The target is a GNAT family acetyltransferase from Actinomycetes, and the sequence shown may be only one domain of it.

Target sequence: MTSRAVGTTLVRMRIRPAEDKDIPAITALHNWAIRETVALFHDDPVDEADRRQWLDDRRRRGFPVLVADDGEFCGWASYGPFRPSPGYRHTVENSVYVHPDAHGKGVGSKLMTALIDAARADDSVHAVIATIEGDNIGSLRLHEKLGFREVGRLPEVGRKFDRWLDLAYLELIVD

Starting binder, 68 residues: SLEEEDERTRLRMVKLLQQLMKAKKNKDKEEQEKTIKEIEKLLKKMEENDNPVYEAFEYLVEKVKARR

Modelled complex:
């Protein structure tokens, strides 16, 4: 993970749509999460072409990708399809990732608040699902404060770092 | 405070966008035009006040206005 400097006190944190210039930082944070956390169950890093295609696909399909920016990249959040069957077309799944050097500044809360605003302003969205590793207490509390409710928990469905991982499902109904 | 005003503005924008989507679903052109004017006025205020979520709402407003 590349280090980032905290901006001056004169630069307010902004939430904005992701831009092509963010692709290196999005890719680096994605690969950091693959390498260092249980937030992604894949073990293989990706390149910038992969994340550019991902961003282009999200934009084309009308799903938001939001970035937090305080003069430096602080994190991103997005939602996209929950499952491919047409019956799920009104259910989306969110992701939120905060750069480790930006922890403790409310970045996750600001990103998720803006993302839920986007969902509430999207008449194609009925439900938002968060899938959160069961020991990620910070993420569980963040989503619960935003109105998500835990609706299920799948024990030991993931495997990473030579241990079994639970997956909690949290749901917010937005319409 | 400025933070409290920014929060009230954010919540107002969400409600106006929902109102616009409802007007579009109802094919109510008069309500659409009225709501768009209110949205644009508030969006300009957000920009002038350097609201942290201005750019996110600029994106959302354009997306909702473009829905047919």
């Amino acid at each position: 993970m590349t280090s980032r400097a905290v901006g001056t006190t004169l630069v307010r944190m902004r939430i904005r749509p992701a831009e092509d210039k963010d692709i290196p930082a999005i890719t680096a944070l994605h690969n950091w999460a693959i390498r260092e956390t249980v937030a992604l169950f894949h073990d293989d890093p990706v390149d910038e072409a992969d994340r550019r295609q991902w961003l282009d696909d999200r934009r084309r399909r009308g799903f938001p990708v939001l970035v937090a920016d305080d003069g430096e990249f602080c994190g991103w959040a997005s939602y996209g399809p929950f499952r491919p069957s047409p019956g799920y077309r009104h259910t989306v799944e969110n992701s939120v990732y905060v750069h480790p050097d930006a922890h403790g500044k409310g970045v996750g809360s600001k990103l998720m608040t803006a993302l839920i605003d986007a969902a509430r302003a999207d008449d194609s969205v009925h439900a938002v699902i968060a899938t959160i590793e069961g020991d990620n207490i910070g993420s569980l509390r963040l989503h619960e404060k935003l109105g998500f409710r835990e609706v299920g928990r799948l024990p030991e469905v993931g495997r990473k770092f030579d241990r079994w991982l639970d997956l909690a499902y949290l749901e917010l109904i937005v319409d | 405070s400025l933070e409290e005003e920014d929060e009230r503005t954010r919540l107002r924008m969400v409600k106006l966008l929902q109102q616009l989507m409802k007007a579009k679903k109802n094919k109510d052109k008069e309500e659409q035009e009225k709501t768009i004017k209110e949205i644009e006025k508030l969006l300009k205020k957000m920009e002038e006040n350097d609201n942290p979520v201005y750019e996110a709402f600029e994106y959302l407003v354009e997306k909702v206005k473009a829905r047919r």

Every structure and every outcome described here was computed by a model, and none has been tested at the bench.

The first variant carried a single swap, L17K. Leu17 sat on the binder's helix 1 and rested against Ala121, on a helix of the target. From what the model says, L17K likely diminishes binding, and by a large margin, so leucine stayed. The model could not settle on a position for Lys17. A probable reason is that a long, charged side chain is a poor partner for the small, nonpolar Ala121.

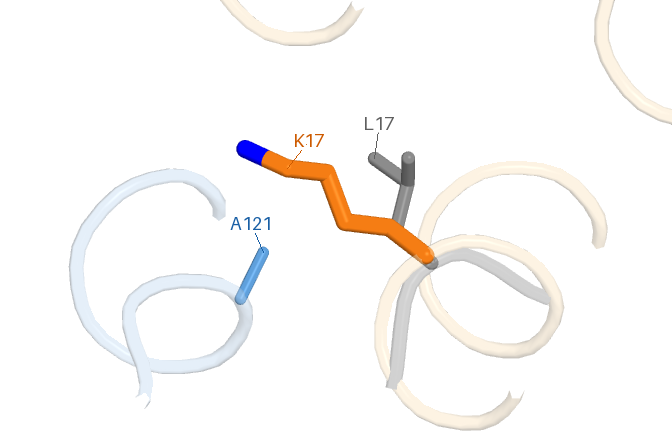
L17K, with the old side chain in gray, the new one in orange and the target's Ala121 in blue. Throughout, dashed lines are the polar contacts of just the one model drawn; the text follows the consensus of the predictions, so the two can differ.

The next variant combined P52V, Y59F and V64I. Pro52, in the loop before helix 3, touched the target's Arg12 and shared a backbone-to-backbone hydrogen bond with Ile15. On helix 3, Tyr59 lay against the target's Pro17 and Val64 grazed Ala121. In this variant, the bond with the target is predicted to be weaker than in the best design so far, and the three swaps were dropped. Val52 kept the backbone bond but touched Met13 instead of Arg12, while Phe59 and Ile64 kept their predecessors' contacts. The lost Arg12 contact may have mattered, though the trio cannot be separated.

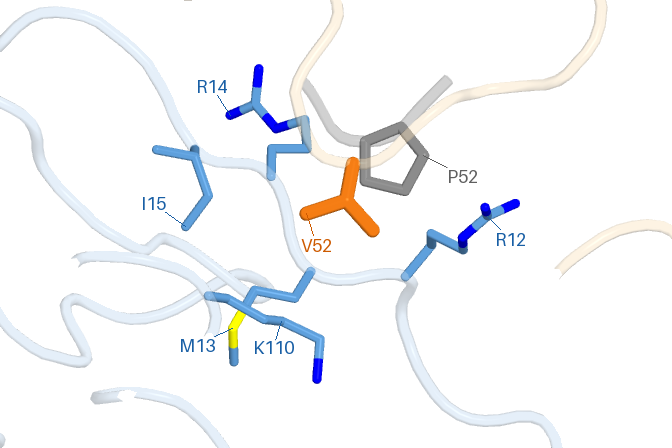
P52V beside the target's Arg12, Met13, Arg14, Ile15 and Lys110.

Three swaps followed together: M21L, K25R and E62A. Met21, on helix 1, touched the target's Ala121, Asp122 and Asp123. Lys25, farther along that helix, and Glu62, on helix 3, had no steady contact. M21L, K25R and E62A in the binder, when compared with the best design so far, are predicted to produce tighter binding. All three were carried forward. Leu21 met the same three residues, Arg25 came just within reach of Asp123, and Ala62 touched nothing. Arginine's positive charge near an aspartate may have helped, but no single swap can be given the credit.

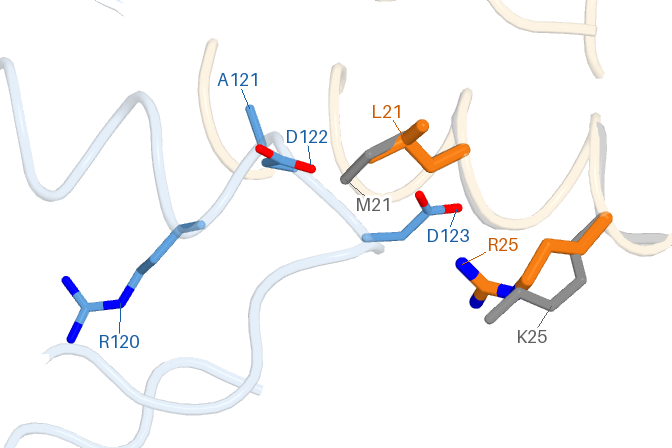
M21L and K25R beside the target's Arg120, Ala121, Asp122 and Asp123.

The next variant held V14H, L17Q and R67N. On helix 1, Val14 lay against the target's Asp117 and Arg120, and Leu17 against Ala121. Arg67, in the loop at the binder's end, formed a salt bridge with Asp123. The variant is thought to leave this binder much less able to bind the target, so the original residues were kept. None of the three new side chains had a position the model could trust. Swapping two nonpolar side chains for polar ones, and removing a charge that faced an aspartate, plausibly all hurt, in unknown proportions.

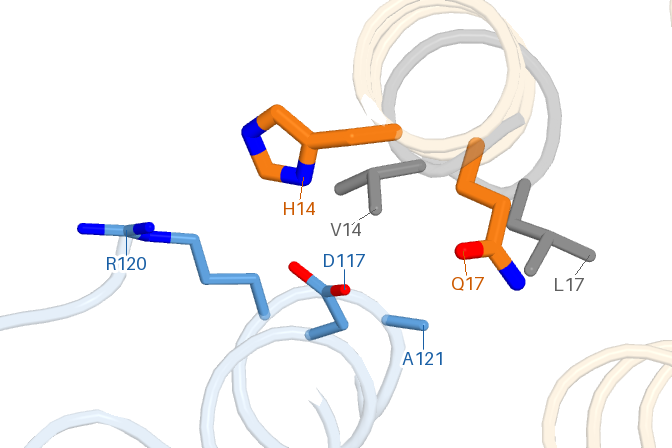
V14H and L17Q beside the target's Asp117, Arg120 and Ala121.

R10G was tried by itself. Arg10, on helix 1, lay along the target's Thr113 and Asp117 and formed a salt bridge with Asp117. Taken alone, the R10G variant may well bind the target far less tightly than the best design so far, according to the model, and arginine was retained. Gly10 made no steady contact, and a new touch between the binder's Leu60 and the target's Ala121 did not make up for it. The likely cause is the loss of the positive charge that answered Asp117.

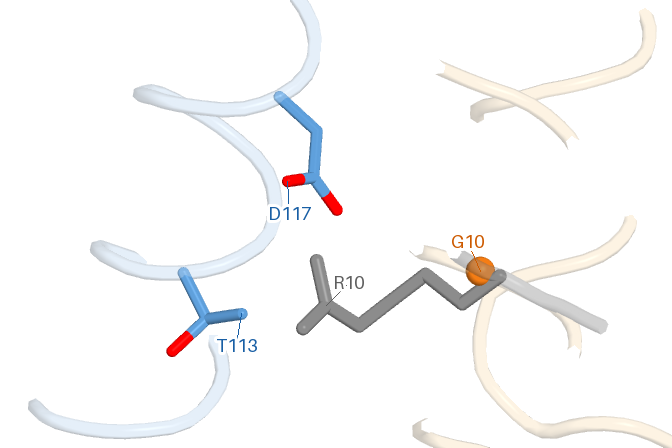
R10G beside the target's Thr113 and Asp117.

Then came L21G, N49Y and P52A. Leu21 touched the target's Ala121, Asp122 and Asp123. Asn49, at the end of helix 2, gave a backbone hydrogen bond to Arg12, and Pro52 held Arg12 and Ile15 as before. The combined effect of the swaps on binding is predicted to be strongly negative, and none was kept. Gly21 only grazed Asp123, Tyr49 only grazed Arg12, and Ala52 kept its backbone bond to Ile15 but lost Arg12. Glycine's lack of a side chain probably cost nonpolar contact with Ala121, though the other two swaps may share the blame.

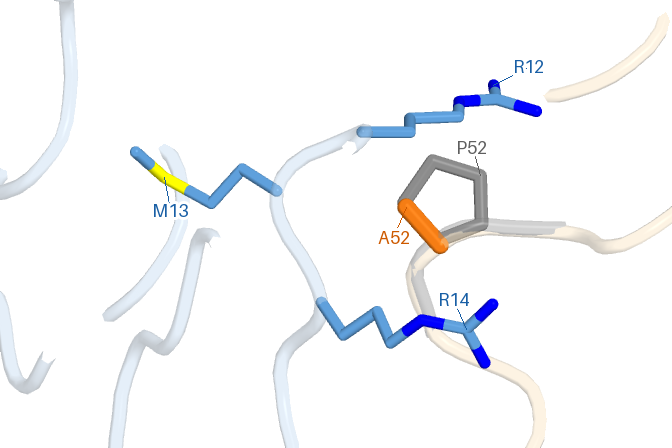
P52A beside the target's Arg12, Met13 and Arg14.

D6V, D50N and A56L were made together. Asp6, on helix 1, formed a salt bridge with the target's Arg12. Asp50, in the loop before helix 3, gave a backbone hydrogen bond to Arg12 and a salt bridge to Arg14. Ala56, on helix 3, touched Ile15 and shared a backbone bond with it. From what the model says, this set likely has no effect on binding, and it was not adopted. Val6 and Asn50 merely brushed Arg12, while Leu56 turned to the target's Leu66 and Ala114. Leucine's nonpolar contacts may have offset the lost charge pairs.

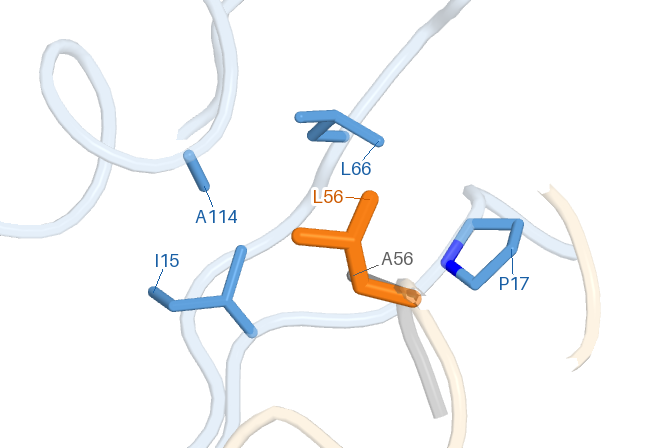
A56L beside the target's Ile15, Pro17, Leu66 and Ala114.

Another trio was L2F, D6E and D50S. Leu2, near the start of helix 1, grazed the target's Arg12, Asp6 paired with that same arginine, and Asp50 held both Arg12 and Arg14. In this variant, the bond with the target is predicted to be as strong as in the best design so far, which stayed unchanged. Glu6 preserved the salt bridge, as its matching charge would suggest. Phe2 found no steady contact and Ser50 only brushed Arg12, so the contacts of Asp50 may be dispensable, at least in this company.

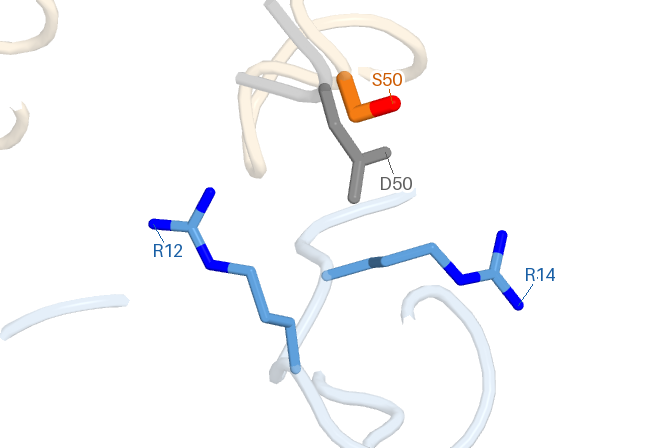
D50S beside the target's Arg12 and Arg14.

Helix 3 took all the swaps in the next variant: Y54E, L60F and K63Q. Tyr54 had no steady contact. Leu60 lay against the target's Ala118, while the side chain of Lys63 bonded to the backbone of Gly62 and paired with Asp122. Y54E, L60F and K63Q in the binder, when compared with the best design so far, are predicted to produce equivalent binding, and were set aside. Glu54 still touched nothing. Phe60 reached Leu66, Asp117 and Ala118, but Gln63 only grazed Gly62. The larger aromatic surface may have balanced the loss at 63.

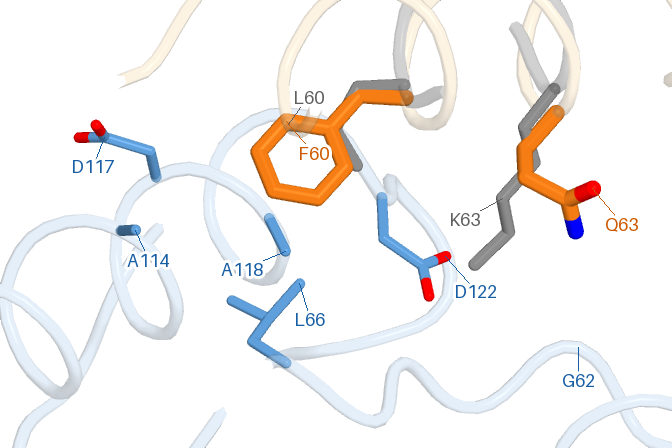
L60F and K63Q beside the target's Gly62, Leu66, Ala114, Asp117, Ala118 and Asp122.

Q18K, N51E and E55D came next. Gln18, on helix 1, used its side chain to bond with the backbone of the target's Arg120. Asn51, in the loop, grazed Arg12. Glu55, on helix 3, formed a salt bridge with Arg14 and lay against Arg16. The variant is thought to leave this binder much less able to bind the target, and the swaps were rejected. Lys18 only brushed Arg120 and Val174, Glu51 gained a backbone bond to Arg14, and Asp55 kept Arg16 but lost its Arg14 pairing. Placing lysine near an arginine may have been one cost; the shorter acid may have been another.

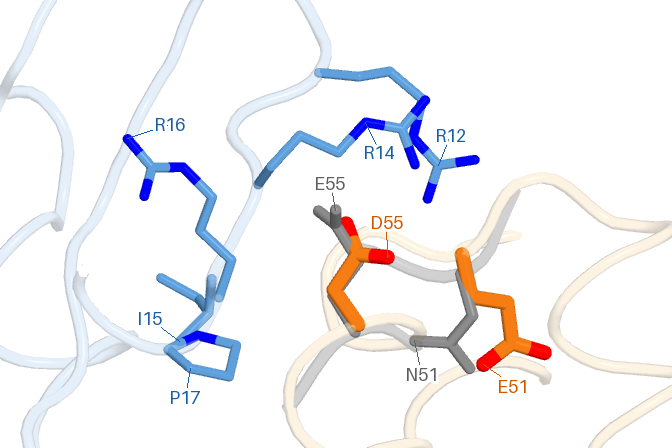
E55D and N51E beside the target's Arg12, Arg14, Ile15, Arg16 and Pro17.

E55D returned in the next variant with L2F and L17V. Leu2 grazed the target's Arg12, Leu17 rested on Ala121, and Glu55 held Arg14 and Arg16. Taken together, these swaps may well bind the target far less tightly than the best design so far, by the model's estimate, and they were left out. Yet Phe2 now touched Lys110 and Thr113, Val17 still met Ala121, and Asp55 kept both arginines. The contacts do not explain so large a drop.

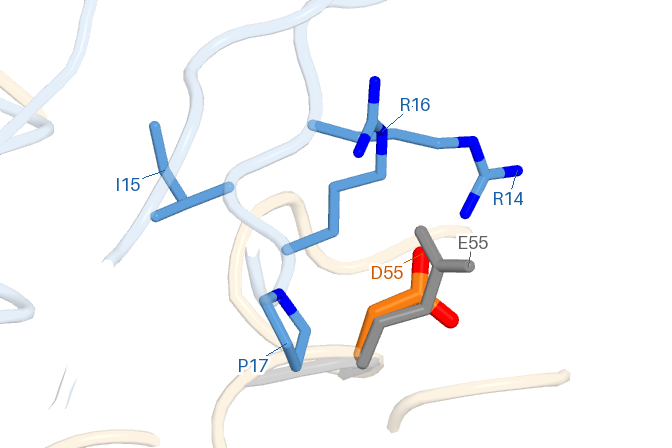
E55D beside the target's Arg14, Ile15, Arg16 and Pro17.

K63A then tested helix 3 on its own. The side chain of Lys63 bonded to the backbone of the target's Gly62 and formed a salt bridge with Asp122. The effect of K63A on binding is predicted to be negative, so lysine was kept. Ala63 touched nothing steadily. The binder's Arg67 took up a pairing with Asp122 and Leu60 reached Ala121, evidently without full compensation. Alanine is probably too short and too nonpolar to replace either of lysine's contacts.

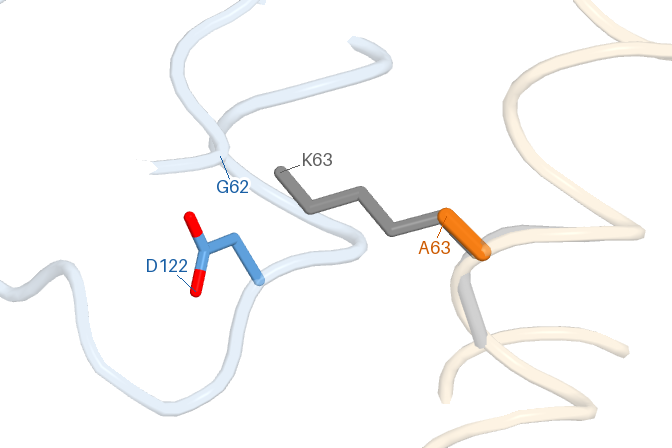
K63A beside the target's Gly62 and Asp122.

L60A was also a lone swap. Leu60, on helix 3, lay against the target's Ala118. From what the model says, L60A likely diminishes binding, and leucine remained. Ala60 had no steady contact, and the neighboring Ala56 lost both its touch and its backbone bond with Ile15. Alanine is probably too small to fill the space beside Ala118.

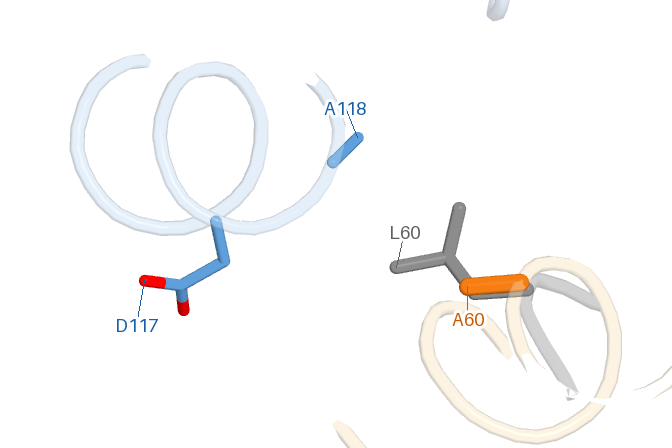
L60A beside the target's Asp117 and Ala118.

L17Y, R25V and E55R were combined next. Leu17 rested on the target's Ala121, Arg25 grazed Asp123, and Glu55 held Arg14 and Arg16. In this variant, the bond with the target is predicted to be far weaker than in the best design so far, which was left as it was. Tyr17 still met Ala121 and Val25 touched nothing. Arg55 paired with Glu19 but sat close to Arg16, and the binder's Gln18 and Ala56 lost their contacts. Reversing the charge at 55, next to the target's arginines, is a likely contributor.

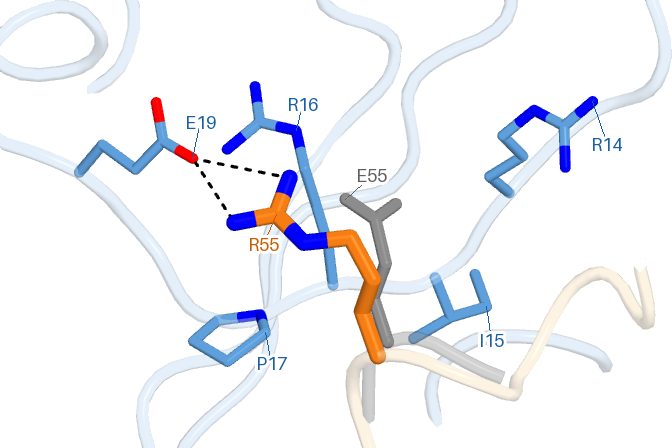
E55R beside the target's Arg14, Ile15, Arg16, Pro17 and Glu19.

L60K revisited the residue that lay against the target's Ala118. L60K in the binder, when compared with the best design so far, is predicted to produce looser binding, and it was not kept. The side chain of Lys60 bonded to the backbone of Ala121 and touched that residue, but contact with Ala118 was gone, and Lys63 lost its bond to Gly62. A charged side chain probably suits this nonpolar spot less well than leucine.

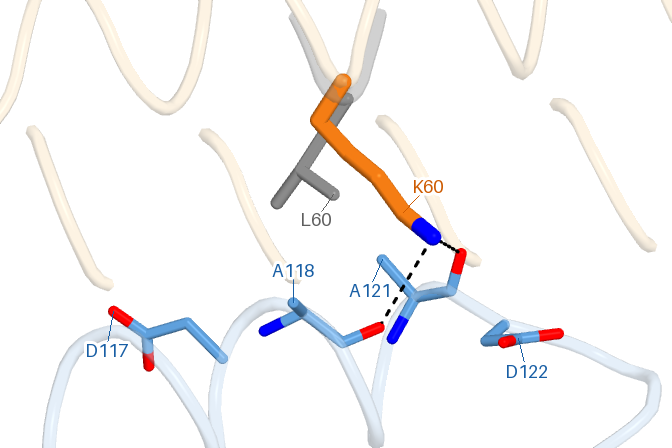
L60K beside the target's Asp117, Ala118, Ala121 and Asp122.

N51Q made a small change in the loop, where Asn51 grazed the target's Arg12. The variant is thought to leave this binder less able to bind the target, and asparagine stayed. Gln51 grazed Arg12 just as its predecessor had, so the contacts offer no explanation.

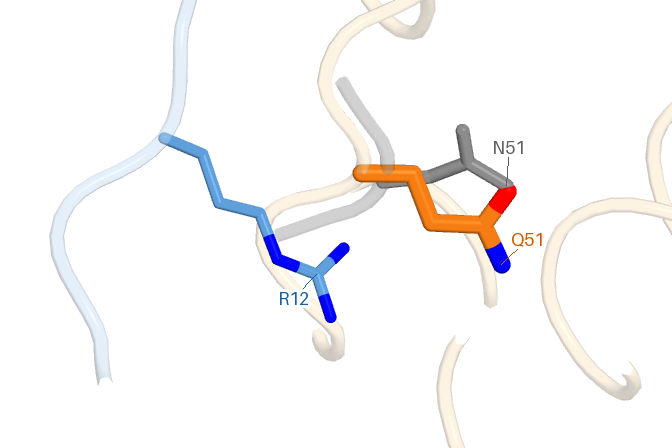
N51Q beside the target's Arg12.

A56V changed helix 3 where Ala56 touched the target's Ile15 and shared a backbone bond with it. Taken alone, the A56V variant may well bind the target more tightly than the best design so far, the model suggests, and the swap was carried forward. Val56 touched both Ile15 and Ala114, though the backbone bond was no longer seen. The wider nonpolar contact probably outweighed that loss.

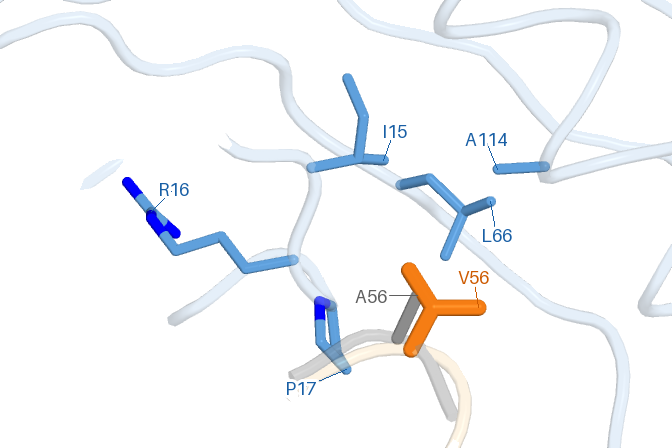
A56V beside the target's Ile15, Arg16, Pro17, Leu66 and Ala114.

That variant is the overall best, predicted to bind better than the starting design, from which it differs by M21L, K25R, E62A and A56V.

Final binder: SLEEEDERTRLRMVKLLQQLLKAKRNKDKEEQEKTIKEIEKLLKKMEENDNPVYEVFEYLVAKVKARR

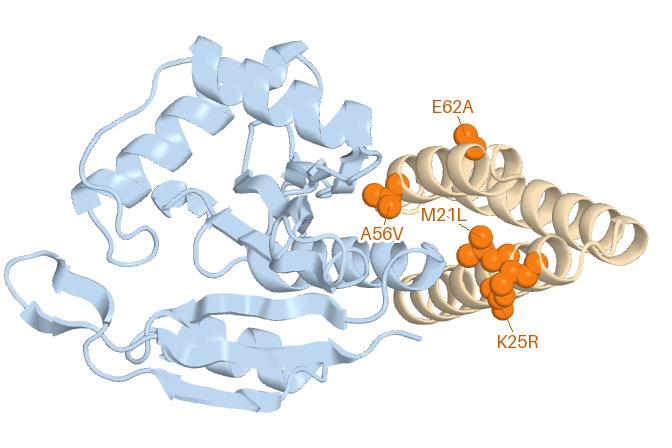
The whole final complex, with the target in pale blue, the binder in pale orange and the side chains changed from the start as orange spheres.

The predictions favor a binder that sets nonpolar side chains against the target's helix and charged ones around its rim. Position 17 wants leucine beside Ala121: lysine alone was costly, and glutamine, valine and tyrosine all appeared in losing sets. Position 60 wants a sizable nonpolar side chain against Ala118. Alanine and lysine each fell short, while phenylalanine was tolerated in company. At 56, valine did better than alanine; leucine was neutral, but only alongside other swaps.

Among the charged positions, Arg10 opposite Asp117 is the clearest to preserve. Lys63, which serves Gly62 and Asp122, should not be cut back to alanine. Glutamate at 55 suits Arg14 and Arg16, and both aspartate and arginine there came with large predicted losses, though never alone. Leucine at 21 and arginine at 25 belong to a favorable set whose shares are unknown. Pro52 is best left in place, with the same doubt, and Asn51 too, for reasons the contacts do not show. Positions 6 and 50 look more forgiving.

What to avoid, then, is charge against the alanines of the target's helix, side chains trimmed to alanine or glycine where they make contact, and positive charge added beside the target's arginines.